# Side-chain preferences of an antibody Fv against a thioesterase-like protein

The target was a bacterial fluoroacetyl-CoA-specific thioesterase-like domain-containing protein. Its site comprised a highly charged helix near the C-terminus, together with neighbouring strands and loops.

Target sequence: MPNIQIGLKGEEEMVVGRLDLASMMGNIGAEVLSTHRVVLLMELAARNAIKTCIPEGMMTVGTFIRIQHLAASPLGSKVHAEAFLKKVDGRKLVFDVIARDEFEKIAEGENEQLMVSINKFLERVERKTIKKV

Starting Fv: VH: QVQLQQSGPRLVRPSQTLSLTCAISGDSVTNSKFLWSWIRQSPSRGLEWLGRTLYLGRWHNDYAVSVKSRITVNPDTSRNQFTLQLNSVTPEDTALYYCARMYDYVMEEEVEQEYWGQGTLVTVSS VL: QSALTQPASVSGSPGQSITISCTGTSSNIGKYADVSWYQQHPDKAPKVLLYEVSWRRSGVSSRFSGSKSGNTASLTISGLQAEDQADYHCSSAAGKYNMVFGGGTKLTVL

Predicted starting complex, target first:
Amino acid sequence: MPNIQIGLKGEEEMVVGRLDLASMMGNIGAEVLSTHRVVLLMELAARNAIKTCIPEGMMTVGTFIRIQHLAASPLGSKVHAEAFLKKVDGRKLVFDVIARDEFEKIAEGENEQLMVSINKFLERVERKTIKKV
Amino acid sequence: QVQLQQSGPRLVRPSQTLSLTCAISGDSVTNSKFLWSWIRQSPSRGLEWLGRTLYLGRWHNDYAVSVKSRITVNPDTSRNQFTLQLNSVTPEDTALYYCARMYDYVMEEEVEQEYWGQGTLVTVSS
Amino acid sequence: QSALTQPASVSGSPGQSITISCTGTSSNIGKYADVSWYQQHPDKAPKVLLYEVSWRRSGVSSRFSGSKSGNTASLTISGLQAEDQADYHCSSAAGKYNMVFGGGTKLTVL
């Protein structure tokens, strides 16, 4: 992977809105940031770490996520995610990911992304598409 | 390991149909990771990709524009093989023909090896 | 007429670096990252060395490197050795579900 080096850092930030709450997942009364939204934020941070280093005609796709959601964040919280590229293994990029609200660390985990050819990826997906009349 | 064994006639007359078979051992023709391909090589045109078949829920066939009107690639799951059929041949179809297993599955971190058959020299002449 | 243009021959001495060009169009090399290089010794099937322009297949020496600029891909062999004497072919995606080869380059060492 040319120009992609261990130690690259990416960040992303959000403010918790009503569509981000665990109650949208059926957890009645749980007006706290849902785990899948923390995952989204952490993946965006990982993508930001490398977005300027991706060769022309290539992209990354997510292949693995492991997260521990350690603390709850209420509606209106500012949440910040960071991703650190810790390993490059051929086409595979491995990130450590962390999220914090304004009070404490709320999540940590690992994200793996795979460098793929855009045209090959989309062509294979298209073979699975059934055209509707 | 994976082997591709080719068979078929080495002499074909003009206007007839060229038919070649590629038998697969060590893998399945239905393995959705791979494209089962035919390539030919001649001194005048070098290597020339002809076409391929892929099993992904159903059979998908893709052919080079130059031969699209005359070519068929047929998989045979019961015999674990695939065939090339090229209709209405001319002396310009004289070439060394190869079958190959080419990698198509893009979501794996490791790229699988490419295997080629031994080659079959087919002469088209009267 | 091959879809991709390569020089017919290239020569070099042991220890030198040589570069083999592969020129296409905006419809193949200029558009797609799916560009490969093959080595072919006499009486043998081609063997893929590089894929996606610059990625070496497992077991391929780091003396082999690849690059692309505009519509031209290049294979560079550094520290040339006698065993590198072979034919070299490039390939590229060329539209949806299609691929094309170059005409091939004969590399002579010494």

All structures and outcomes were predictions of the interface and its quality, and none was tested experimentally. Numbering is sequential along each chain; antibody residues are marked VH or VL, and unmarked residues belong to the target. Each mutant was compared with the working design, the best variant up to that point.

## 1. VL Gly95 to Arg and VL Tyr97 to Phe

The modelled interface improved, and both edits were carried forward. VL Phe97 kept the tyrosine's packing against Glu123 and Arg127, added Glu126, and made a backbone hydrogen bond to Glu123, suggesting that the hydroxyl was dispensable. VL Arg95 found no stable partner, whereas glycine had grazed Glu123. The ring was the likelier contributor, but neither edit was isolated.

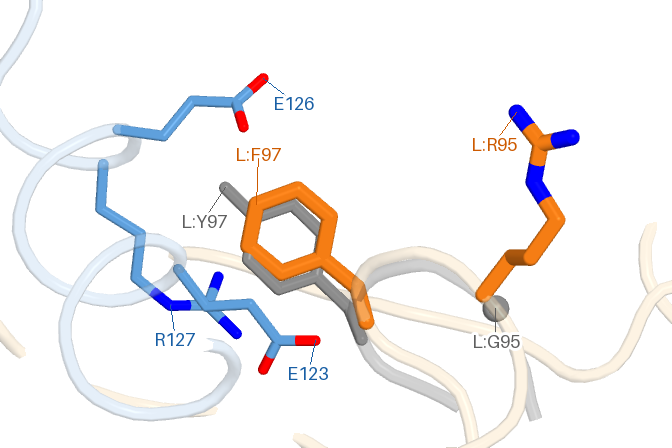
VL Tyr97 to Phe and VL Gly95 to Arg, with old side chains in gray, new ones in orange, and target Glu123, Glu126 and Arg127 in blue. Here and below, any dashes link polar atoms that lie close in one sampled model; some don't hold up in repeat predictions, and the text doesn't count them.

## 2. VH Val111 to Asn and VL Asp34 to Glu

This pair left the modelled interface essentially unchanged and was not kept. VL Glu34 preserved the hydrogen bonds to Ser117 and Asn119 and added one to the Lys120 backbone. VH Asn111 gave up valine's packing against Arg91, and VH Glu109 lost its salt bridge to Lys92. Gains and losses may have cancelled.

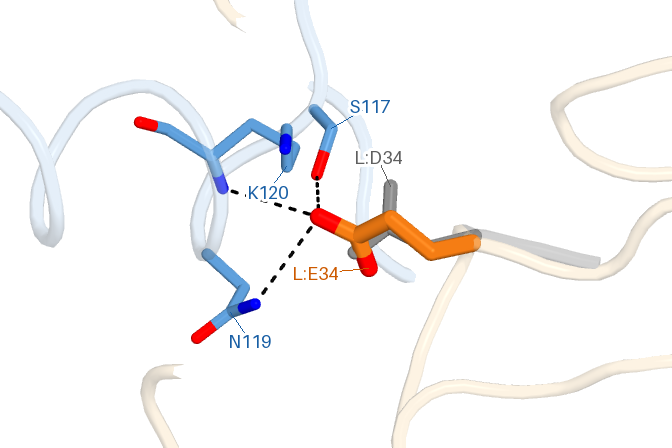
VL Asp34 to Glu beside target Ser117, Asn119 and Lys120.

## 3. VH Leu56 to Asn

The modelled interface deteriorated, so leucine stayed. It had rested against Arg124, Arg127 and Lys128, whereas asparagine offered only a hydrogen bond to the Arg127 backbone. The salt bridge from Arg127 also shifted from VH Asp62 to VH Asp104. Arginine and lysine have long aliphatic stems, which probably suited a nonpolar neighbour.

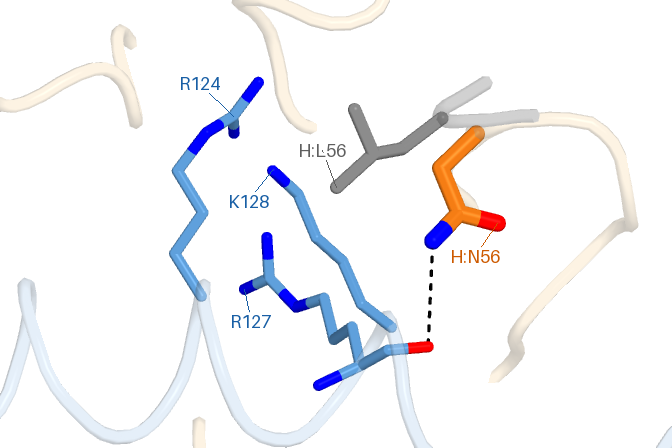
VH Leu56 to Asn with target Arg124, Arg127 and Lys128.

## 4. VH His60 to Phe and VH Glu109 to Thr

The modelled interface held steady, and the working design stood. VH Phe60 lay against Arg127 as histidine had. VH Thr109 lost the salt bridge to Lys92 but also removed a negative charge from beside Asp89, plausibly an even trade.

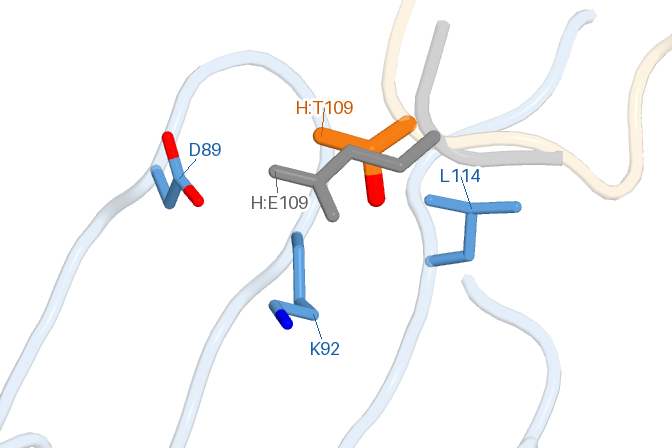
VH Glu109 to Thr near target Asp89, Lys92 and Leu114.

## 5. VH Met107 to Leu

No appreciable change in the modelled interface followed, and methionine remained. It had packed against Val61 and Phe121, while the shorter, branched leucine only brushed these residues and Leu114. This hydrophobic patch apparently tolerated a looser fit.

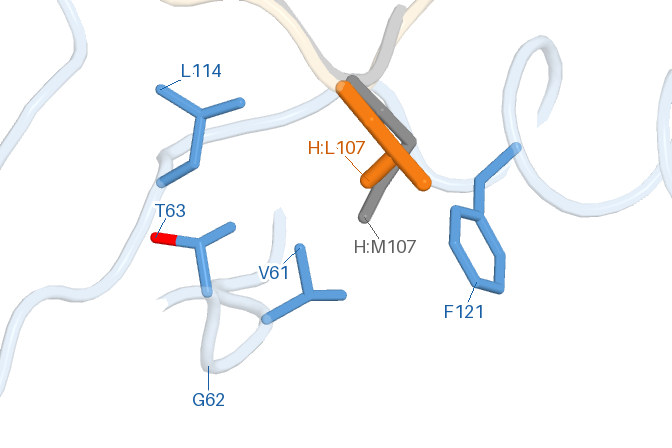
VH Met107 to Leu among target Val61, Leu114 and Phe121.

## 6. VL Asp34 to Asn

With this edit the modelled interface deteriorated, and aspartate was retained. Both residues hydrogen-bonded to Ser117 and Asn119 and lay against Lys120, so the contacts alone did not explain the result. Losing a negative charge near Lys120 was a plausible cause, consistent with the tolerance of glutamate in mutant 2.

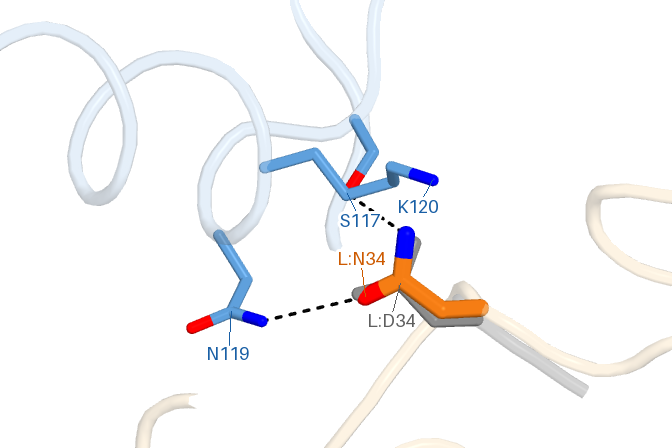
VL Asp34 to Asn with target Ser117, Asn119 and Lys120.

## 7. VL Trp55 to Tyr and VL Arg95 to Gly

Together these edits improved the modelled interface and entered the working design. VL Tyr55 kept tryptophan's contacts with Met1, Gly90 and Arg91 but released Pro2, while VL Glu52 gained packing against Met58. The restored VL Gly95 grazed Glu123, replacing an unpartnered arginine. A smaller ring or less positive charge near a basic site may have helped; the contacts did not settle which.

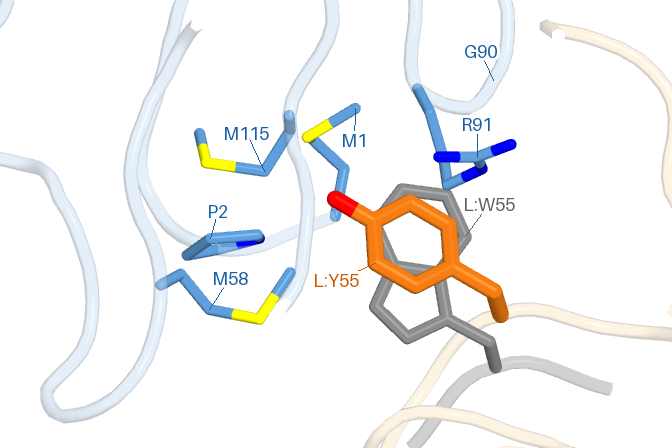
VL Trp55 to Tyr among target Met1, Pro2, Met58, Gly90 and Arg91.

## 8. VH Glu108 to Pro and VL Tyr55 to Trp

The modelled interface deteriorated, and both edits were dropped. VH Pro108 packed against Leu114 but lost glutamate's backbone hydrogen bond to Arg91, and adjacent VH Met107 left Val61 and Phe121. Proline, which restricts the backbone and lacks an amide hydrogen, may have reshaped CDR-H3. VL Trp55 added contact with Met115 but could have shared responsibility.

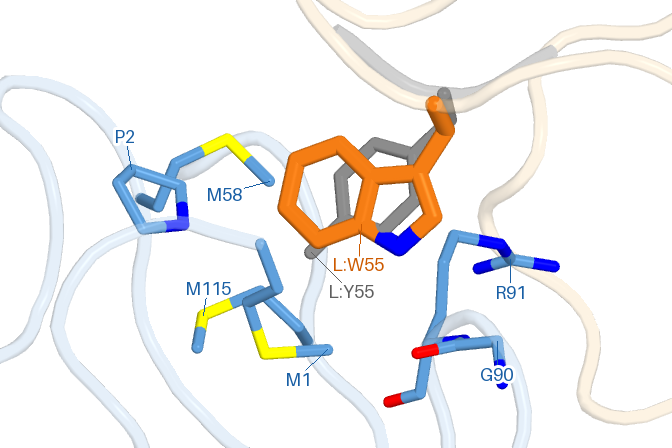
VL Tyr55 to Trp among target Met1, Gly90, Arg91 and Met115.

## 9. VH Met107 to Phe and VL Gly30 to Arg

This mutant gave a comparable modelled interface and was set aside. VH Phe107 covered Val61 and Phe121 as methionine had, again suggesting that several hydrophobic shapes fitted there. VL Arg30, like glycine, only skimmed Glu56.

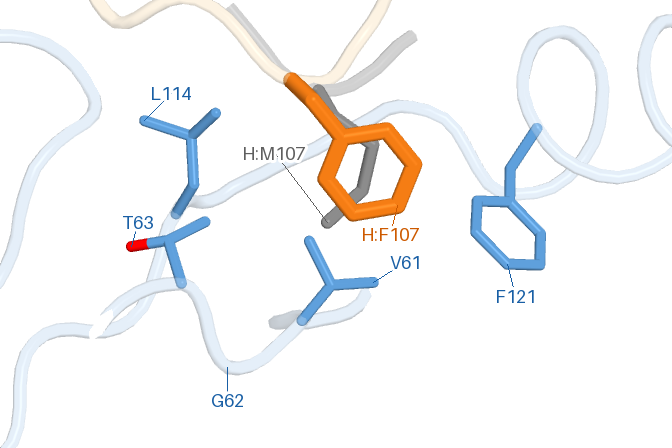
VH Met107 to Phe near target Val61, Leu114 and Phe121.

## 10. VH Tyr105 to Trp and VL Glu52 to Asn

The modelled interface neither improved nor deteriorated, leaving the working design in place. VH Trp105 leaned on Arg124, whereas tyrosine had no persistent contact in the working design. VL Asn52 kept glutamate's packing against Met58 but lost Ser117, perhaps offsetting any gain.

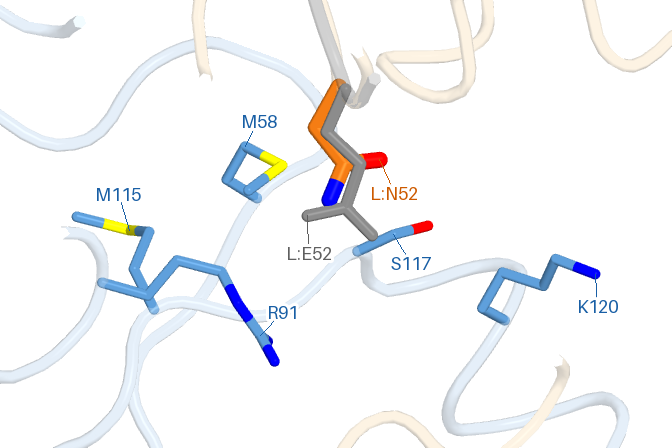
VL Glu52 to Asn with target Met58, Arg91 and Ser117.

## 11. VH Tyr105 to Leu

The quality of the modelled interface stayed level, and leucine was not adopted. Unlike the disengaged tyrosine, it nestled against Lys120, Phe121 and Arg124, although VH Arg52 now approached the like-charged Lys120. Extra nonpolar contact here seemed insufficient by itself.

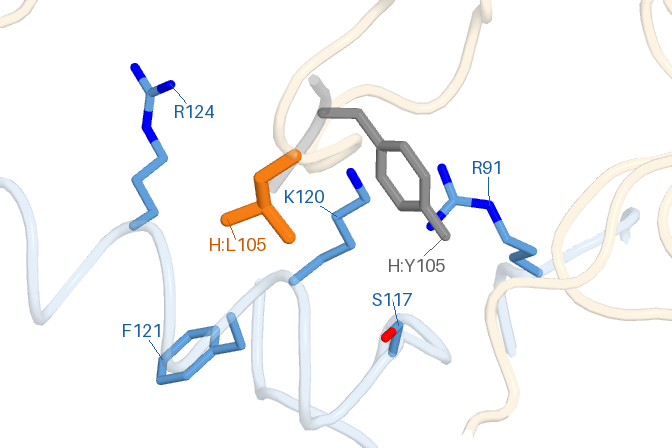
VH Tyr105 to Leu beside target Lys120, Phe121 and Arg124.

## 12. VH Leu56 to Arg and VL Phe97 to Lys

Here the modelled interface deteriorated sharply, and the pair was discarded. VH Arg56 brought positive charge beside Arg124 and Arg127 and lost leucine's packing against Arg127 and Lys128. VL Lys97 still touched Glu123, but no longer Glu126 or Arg127. The Arg127 salt bridge again moved from VH Asp62 to VH Asp104. Repulsion and lost packing probably combined, though each edit's share was unknown.

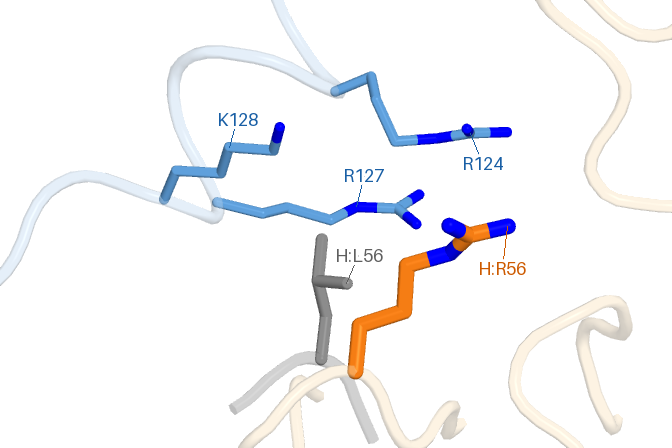
VH Leu56 to Arg beside target Arg124, Arg127 and Lys128.

## 13. VL Ala93 to Ile and VL Lys96 to Arg

A deterioration of the modelled interface followed, so neither edit was kept. VL Arg96 preserved lysine's salt bridge to Glu126, adding a hydrogen bond to Asn119 and packing against Glu123. VL Ile93, like alanine, scarcely reached Asn119. These contacts did not account for the decline.

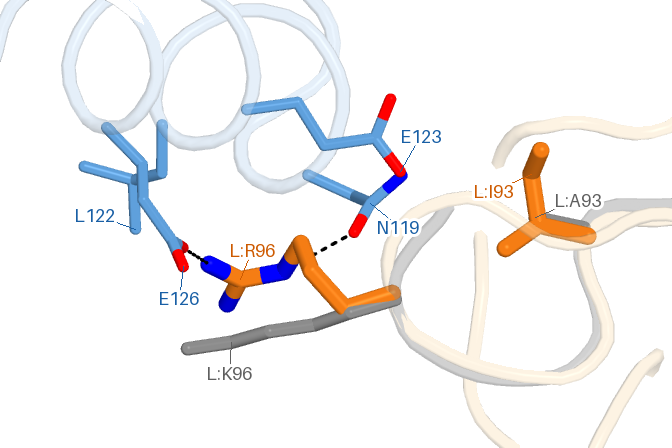
VL Lys96 to Arg and VL Ala93 to Ile near target Asn119, Glu123 and Glu126.

## 14. VH Tyr105 to Glu

This single edit improved the modelled interface and was retained. Where tyrosine had lacked a stable partner, glutamate formed a salt bridge to Arg124, alongside that from VH Asp104. Since leucine and, in a paired mutant, tryptophan had reached Arg124 without benefit, complementary charge was the likely explanation.

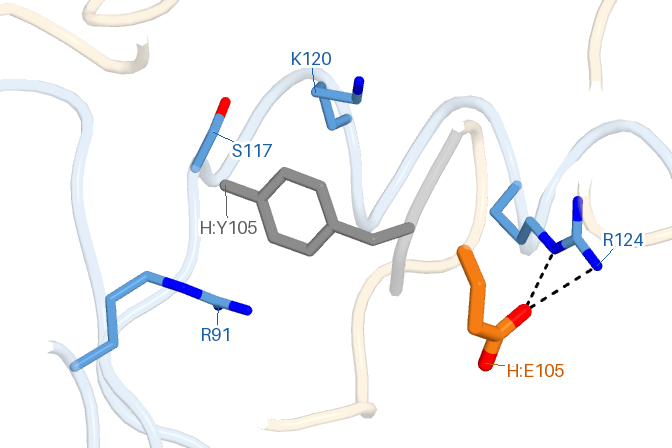
VH Tyr105 to Glu with target Arg91, Ser117, Lys120 and Arg124.

## The final design and the target's preferences

Mutant 14 was the best overall, with a confidently modelled interface greatly improved over the start. It carried VH Tyr105 to Glu, VL Trp55 to Tyr and VL Tyr97 to Phe.

Final Fv: VH: QVQLQQSGPRLVRPSQTLSLTCAISGDSVTNSKFLWSWIRQSPSRGLEWLGRTLYLGRWHNDYAVSVKSRITVNPDTSRNQFTLQLNSVTPEDTALYYCARMYDEVMEEEVEQEYWGQGTLVTVSS VL: QSALTQPASVSGSPGQSITISCTGTSSNIGKYADVSWYQQHPDKAPKVLLYEVSYRRSGVSSRFSGSKSGNTASLTISGLQAEDQADYHCSSAAGKFNMVFGGGTKLTVL

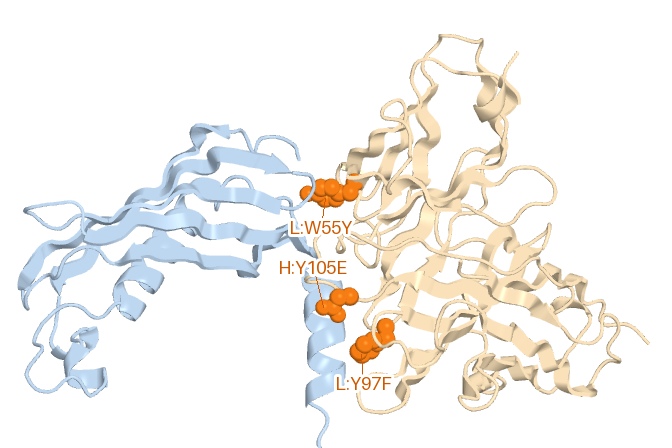
The final complex, with the target pale blue, the binder pale orange, and side chains differing from the start as orange spheres.

The predictions favoured acidic side chains facing the basic helix: VH Glu105 beside VH Asp104 at Arg124, and VL Asp34 near Lys120, while VH Asp62 paired with Arg127. They also favoured nonpolar packing along that helix, supplied by VH Leu56 and VL Phe97. Elsewhere, the preferred arrangement placed VL Tyr55 against Met1, Gly90 and Arg91, and a hydrophobic residue at VH position 107 near Val61 and Phe121.

The predictions disfavoured asparagine at VH position 56 or VL position 34. Paired edits argued, less certainly, against positive charge at VH position 56 and VL position 97, proline at VH position 108, and enlarging VL positions 93 and 96 together.